# Designing a nanobody against a Myxococcia cupin

A single tryptophan, the only one in the sequence, sits on a strand of our target, a cupin domain-containing protein from Myxococcia. Our binder is a 115-residue nanobody, whose binding loops are called CDR1, CDR2 and CDR3.

Target sequence: MTRPPPRPTIPTGDEFHVPGARVYAGPLGPAIHKRAEAMARVVYNAVHENRAFDEGDDRRGHGRDHATWVFSEEPGLEEGLFHGGLELMIDARLEPGAAIGLHRHVVTEEVYYVLEGQLSMTTVLADGREFRATLRPGDAHGVRLGEAHYGRAGAEGCRFLAVGFRSRGAGGR

Starting nanobody: QVQLQESGGGLVQAGGSLRLSCAVSGINVRNSITYWYRQAPGKQRELVAIIGRFGRTKYADSAKGRFTISRDNTKNTVYLQMDNLKPEDTAVYYCNARFFGPEYWGQGTQVTVSS

In silico complex, binder last:
Amino acid sequence: MTRPPPRPTIPTGDEFHVPGARVYAGPLGPAIHKRAEAMARVVYNAVHENRAFDEGDDRRGHGRDHATWVFSEEPGLEEGLFHGGLELMIDARLEPGAAIGLHRHVVTEEVYYVLEGQLSMTTVLADGREFRATLRPGDAHGVRLGEAHYGRAGAEGCRFLAVGFRSRGAGGR
Amino acid sequence: QVQLQESGGGLVQAGGSLRLSCAVSGINVRNSITYWYRQAPGKQRELVAIIGRFGRTKYADSAKGRFTISRDNTKNTVYLQMDNLKPEDTAVYYCNARFFGPEYWGQGTQVTVSS
């Protein structure tokens, strides 16, 4: 049994692997199995950049996020792989001190599960109240429709699993 | 804040061409799934074309062979090239983008195709 290949640190342009459900039906048979080398890898700068905030503000977003796209369901393109509303699953690694900018969820909900390091998350509820938590390995964070959130990785970065899914009642159902 | 601004609409004769642009600020289009929709007077909004996070494209049957969706990551802009236009293509065209959960809409641009 082969080990997954090392993740590329910085993919360039369109050089990352082809994503999506078609890999699932390939040489591993009709079951949904996906090899790590078939997963798209992207380095995002200032993920969820929010230019309403100044450079250096965590709410603007800054630093790098090394994302491995474990699953990517793209509504309209690759519908029908699952019966549920899975939209994305990302193994994300934020570099030390990198920040996810403030953004609001309007069609999907999301959970994070921390694998390594620390992640400080601030959630803005629909009524405007804010709640902050520092998450360590094994802790989880979620965001619901109408809520916004932003976060910052600790001094050693943070690796976490993100799962995004369409909610019942989202416009696209 | 994230903004999507459509442009490039206008009046064109049947058989002509237009290129619509959806200029995006506040997110990278490379990271989004971008859709073009259109809505003709008295009709439901309908999907025209999609470009995915990783460059795959898909078209409505009415657009296949005539329309091409593309993305320029350096200009942070998504395009809809519309060739061999027909009067039934007359509509307001909207771009829509999804980015890690959020969804954004543009204001729309009018396309009118005269016979």

Every structure and effect described here comes from prediction, with nothing measured. Each candidate makes substitutions in the current lead, the best design so far, and is compared with it. Numbering is sequential along each chain, without antibody conventions.

## Candidate 1: G26V, R98I, F99P

Swap in G26V, R98I and F99P, and the nanobody ends up a weaker predicted binder. CDR1 loses a flexible glycine, while CDR3 loses a positive charge and an aromatic ring. Neither version can be placed confidently on the target, so contacts offer no explanation.

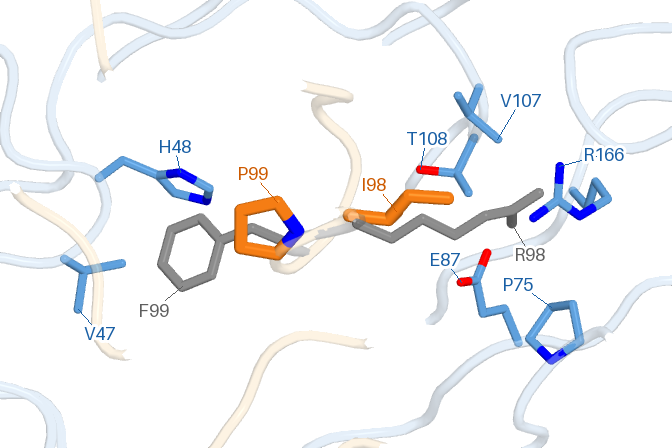
R98I and F99P near target H48, P75, E87 and V107, with old side chains in gray, new ones in orange and target residues in blue. Here and below, any dashes link polar atoms that lie close in one sampled model; some don't hold up in repeat predictions, and the text doesn't count them.

## Candidate 2: N28D, P102T

For N28D with P102T, the computed result is tighter binding. A credible pose emerges, with T102 in CDR3 resting against target H103, while D28 in CDR1 finds no consistent partner. Removing proline frees a backbone NH and may let CDR3 settle, though either substitution could be responsible. Both carry forward.

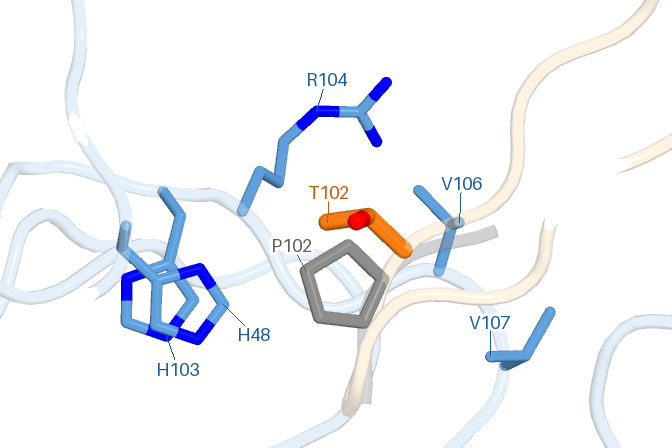
P102T beside target H103, R104 and V106.

## Candidate 3: G26S

G26S is predicted to be detrimental to binding. The CDR1 glycine only grazes target E49. Serine brushes R51 as well, and binder T102 picks up target R104, so the contacts don't explain the loss. The loop may need glycine's backbone freedom.

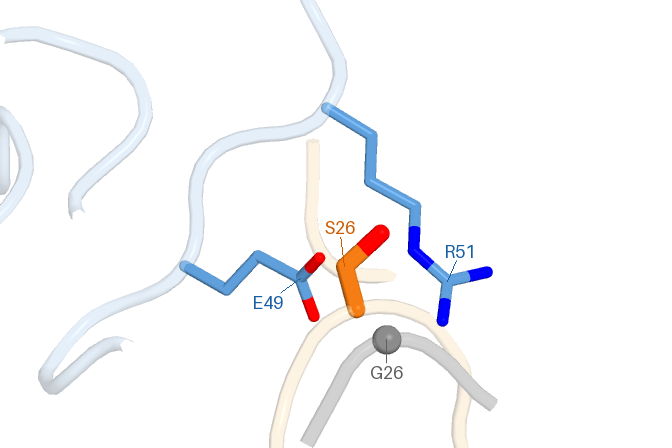
G26S next to target E49 and R51.

## Candidate 4: R53D, R56Q

The R53D, R56Q variant is expected to bind far less tightly than the current lead. In the lead's CDR2, R53 lies against the target's tryptophan, W69, hydrogen-bonds to S72 and forms a salt bridge with E74. R56 bonds to the backbone of target L77. The variant has no reliable pose, plausibly because it removes positive charge and adds negative charge beside an acidic patch.

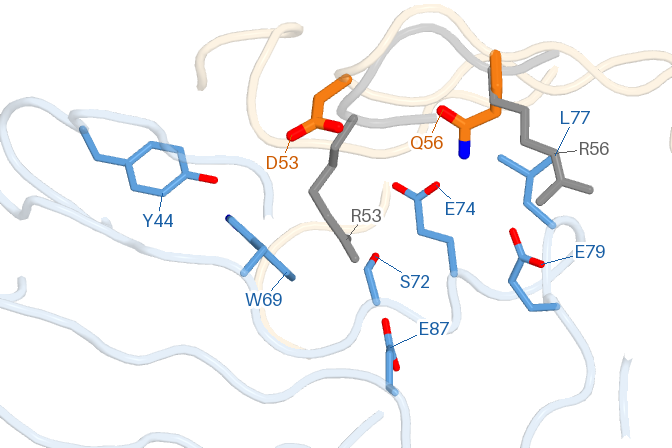
R53D and R56Q laid onto the earlier design's pose, near target W69, S72, E74 and L77.

## Candidate 5: R56H, K58Y, R98G

With R56H, K58Y and R98G, the nanobody is modelled as a far worse binder. In the lead, R56 and K58 of CDR2 hydrogen-bond to the target backbone at L77 and G76. R98 in CDR3 touches target P75 and V107 and pairs with E87. Stripping out these long, basic side chains again leaves no dependable pose, though we can't apportion the blame.

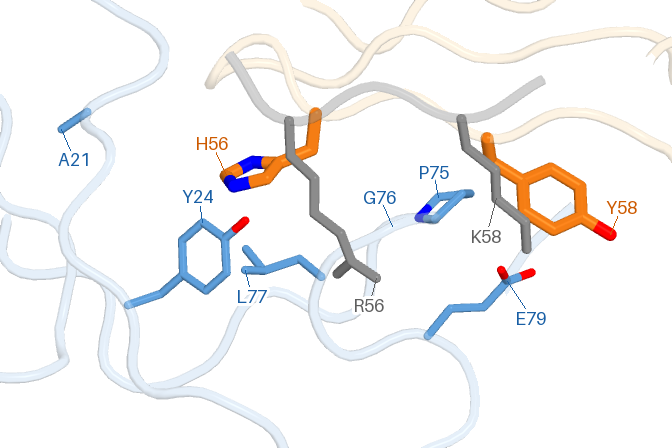
R56H and K58Y around target P75, G76 and L77.

## Candidate 6: F54L

The F54L variant probably binds worse, according to the prediction. F54 in CDR2 nestles against target A40 and W69. Leucine keeps both and adds F16, and binder G101 gains a backbone hydrogen bond to target T108. The loss isn't evident from these contacts, but a flat ring may suit the tryptophan better than a branched chain.

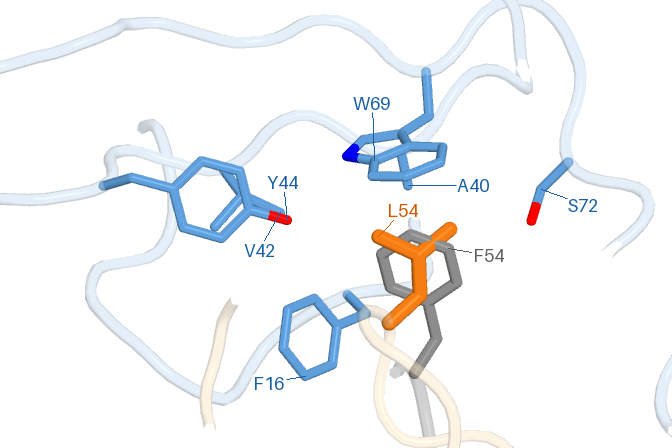
F54L among target F16, A40 and W69.

## Candidate 7: N31M, F100I, E103Q

Swap in N31M, F100I and E103Q, and the predicted binding strengthens. In CDR1, methionine keeps asparagine's contact with target Y44 and extends to V47, a good nonpolar match. In CDR3, I100 retains target W69 and L88 but gives up phenylalanine's contacts with Y44, H48 and I90. Q103 stays on target V107 while shedding a negative charge.

Elsewhere, binder R30 gains a hydrogen bond to the backbone of target V43, and binder G101 gains one to T108. No substitution can claim sole credit, and all three join the lead.

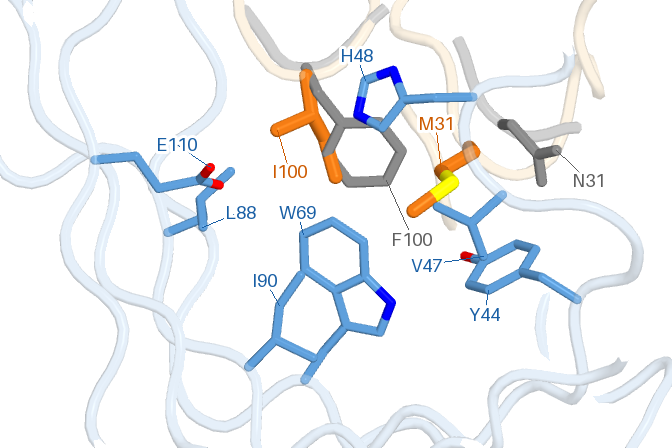
F100I and N31M with target Y44, V47, W69 and L88.

## Candidate 8: I27P

The computation for I27P gives tighter binding. Isoleucine at this CDR1 position has no steady partner, whereas proline settles against target H48, which binder F99 stops touching. The rigid ring may both cover the histidine and hold the loop in a useful shape. P27 carries forward.

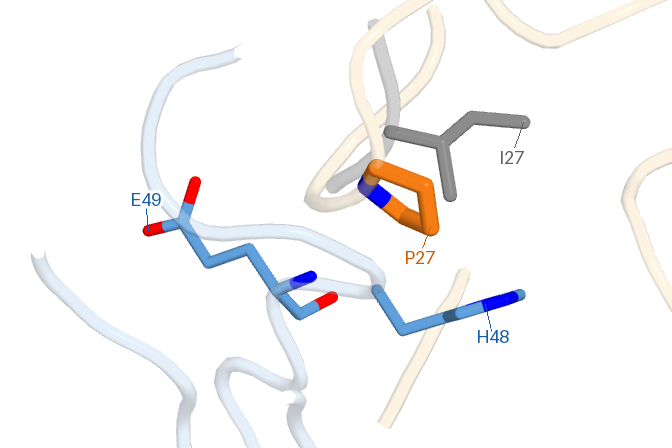
I27P beside target H48 and E49.

## Candidate 9: G26I, R56L, R98K

Together, G26I, R56L and R98K are predicted to be highly detrimental. I26, like the glycine, only skims target E49 and R51. L56 still touches target L77 but cannot form the salt bridge R56 now makes with E78. K98 keeps the bridge to target E87, yet loses arginine's contacts with P75 and V107.

Binder Y35 also lets go of target P75. The pattern suggests that charge alone may not replace arginine at 98, although the other substitutions cloud the comparison.

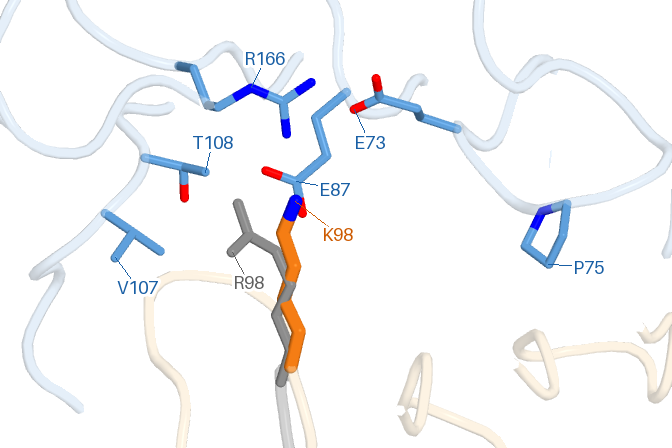
R98K near target P75, E87, V107 and R166.

## Candidate 10: F54Y, I100W

The F54Y, I100W variant is expected to bind less tightly than the current lead. Y54 leaves target R22 and spreads onto V18, S72, E74 and L77. W100 adds target Y44, V47, H48 and I90, but loses the backbone hydrogen bond I100 makes to H48. Binder Y35 no longer packs against target P75. The bigger rings touch more surface, perhaps at the expense of the surrounding fit.

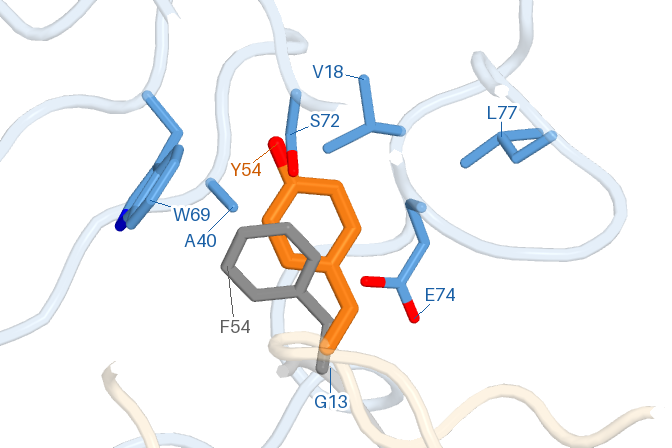
F54Y with target V18, A40, W69 and E74.

## Candidate 11: G52Y

G52Y makes a far worse binder in the model. This CDR2 glycine sits just within reach of target E74 and L77. Tyrosine presses on both and hydrogen-bonds to the G76 backbone, but binder Y35 loses its packing on target P75, and binder I100 its bond to H48. The likely reading is that a side chain here wedges the interface out of position.

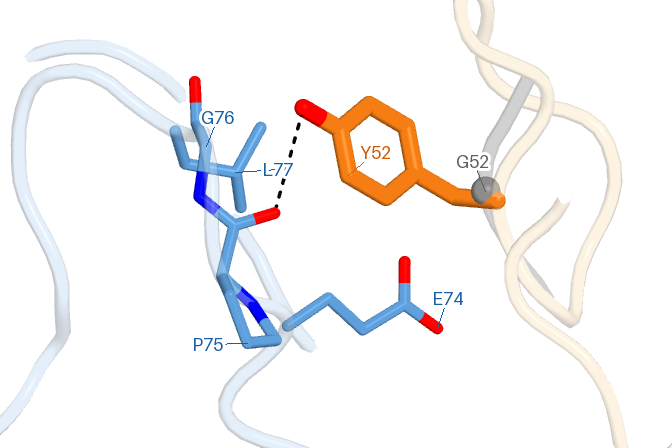
G52Y against target E74, G76 and L77.

## Candidate 12: M31I, I100F, T102A

The M31I, I100F, T102A variant is predicted to bind worse. The shorter I31 keeps target Y44 but loses methionine's reach to V47 and H48. F100 adds packing on target H48 and I90 while giving up the backbone bond to H48. A102, with no hydroxyl, loses the hydrogen bond T102 now makes to the backbone of target R104. Any of these could contribute.

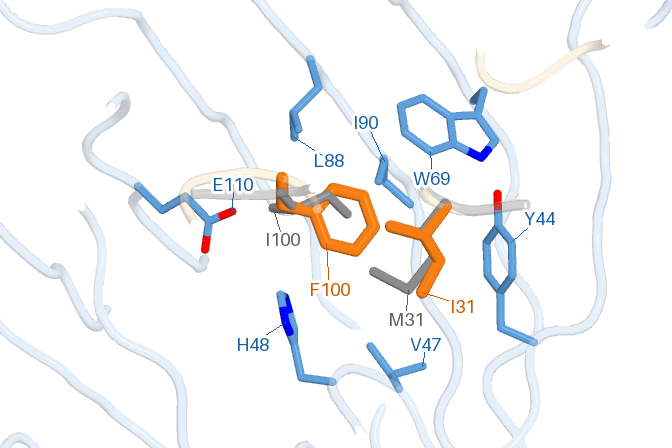
I100F and M31I near target Y44, V47, H48 and I90.

## Candidate 13: I33P

Swap in I33P and the nanobody ends up a much weaker predicted binder. Both residues touch target E74, but the rest of CDR1 rearranges. P27 leaves target H48, and M31 trades Y44 and V47 for V42. Proline restricts the backbone and removes its NH, which probably distorts the loop from this position.

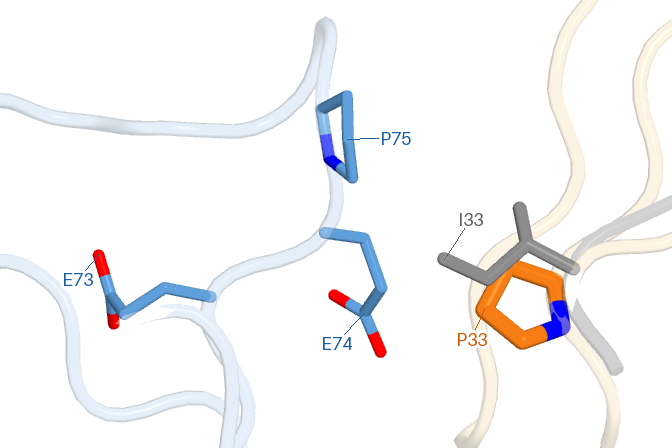
I33P beside target E73, E74 and P75.

## Candidate 14: G52D, R53Q

For G52D with R53Q, computed binding is far weaker. In the current lead, R53 lies on target W69, hydrogen-bonds with S72, E73 and E74, and forms its salt bridge with E87. Glutamine keeps only W69 and S72. D52 touches target L77 and puts a negative charge where glycine sat near E74, so crowding and repulsion may compound the lost bridge.

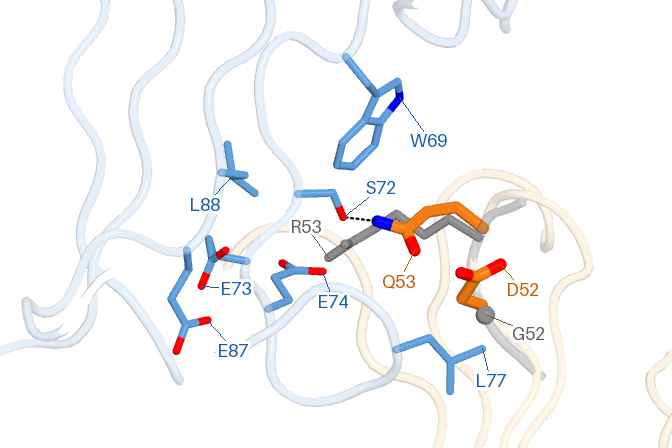
R53Q and G52D among target W69, S72, E74, L77 and E87.

## Candidate 15: R53H

On its own, R53H is predicted to harm binding. Histidine still contacts target W69 and keeps the backbone bond to E74, but loses S72, E73 and the salt bridge to E87. It is shorter than arginine and usually neutral, so this position appears to need reach and charge as well as packing.

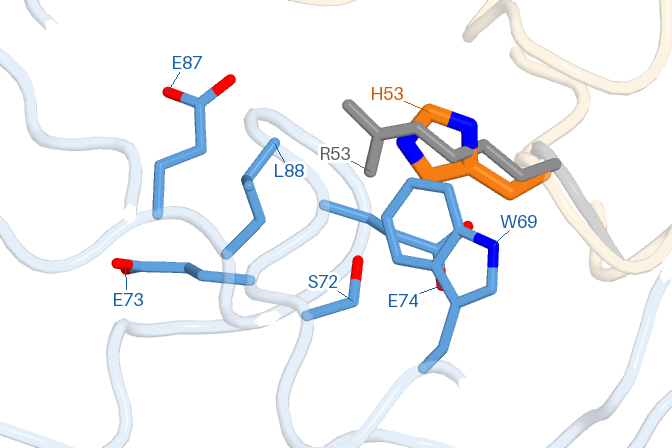
R53H with target W69, S72, E73, E74 and E87.

## Candidate 16: I33K, G101I

The I33K, G101I variant is expected to bind far less tightly than the current lead. In the lead, I33 rests on target E74, and G101 in CDR3 hydrogen-bonds backbone to backbone with target V106 and V107. The variant has no trustworthy pose. A branched side chain could block that close approach, though the lysine may share the blame.

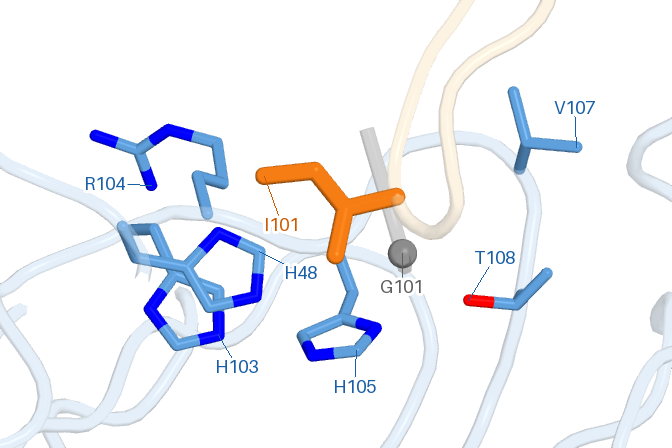
G101I near target H105, V107 and T108.

## Candidate 17: P27N

P27N gives a worse predicted binder. Asparagine replaces proline's packing on target H48 with a hydrogen bond, while binder I100 loses its own bond to that histidine. Since proline also beats isoleucine here, its shape and rigidity seem to be what count.

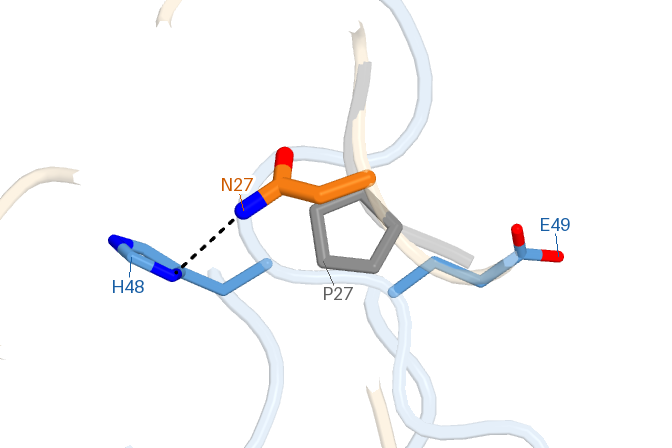
P27N next to target H48 and E49.

## What this target wants

The best design is candidate 8, which carries I27P, N28D, N31M, F100I, P102T and E103Q. Its modelled interface is confident, and it is predicted to bind far better than the start.

Final nanobody: QVQLQESGGGLVQAGGSLRLSCAVSGPDVRMSITYWYRQAPGKQRELVAIIGRFGRTKYADSAKGRFTISRDNTKNTVYLQMDNLKPEDTAVYYCNARFIGTQYWGQGTQVTVSS

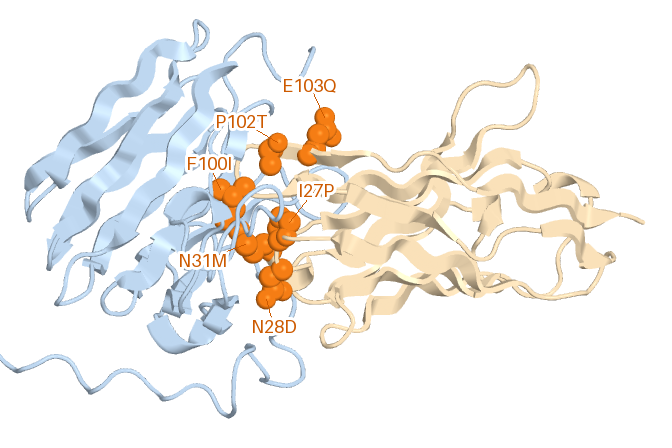
The whole final complex, with the target in pale blue, the binder in pale orange and side chains that differ from the start as orange spheres.

The predictions favor long, basic side chains facing the target's acidic patch. The clearest case is binder R53, which lies on W69 and reaches E87. Binder R56, K58 and R98 also seem worth keeping, though they are only tested in combinations.

On the nonpolar surface, they favor a close fit over bulk: binder F54 against target A40 and W69, and P27 against H48. With less certainty, they prefer M31 along target Y44 and V47, and I100 on W69 and L88. Binder G101 and T102 appear suited to hydrogen bonding with the target backbone around R104 to V107.

Avoid adding side chains at binder G26, G52 and probably G101, putting proline at 33, or draining positive charge from CDR2. Be wary, too, of new contacts that displace existing ones, such as binder Y35 on target P75 or binder I100 on the H48 hydrogen bond.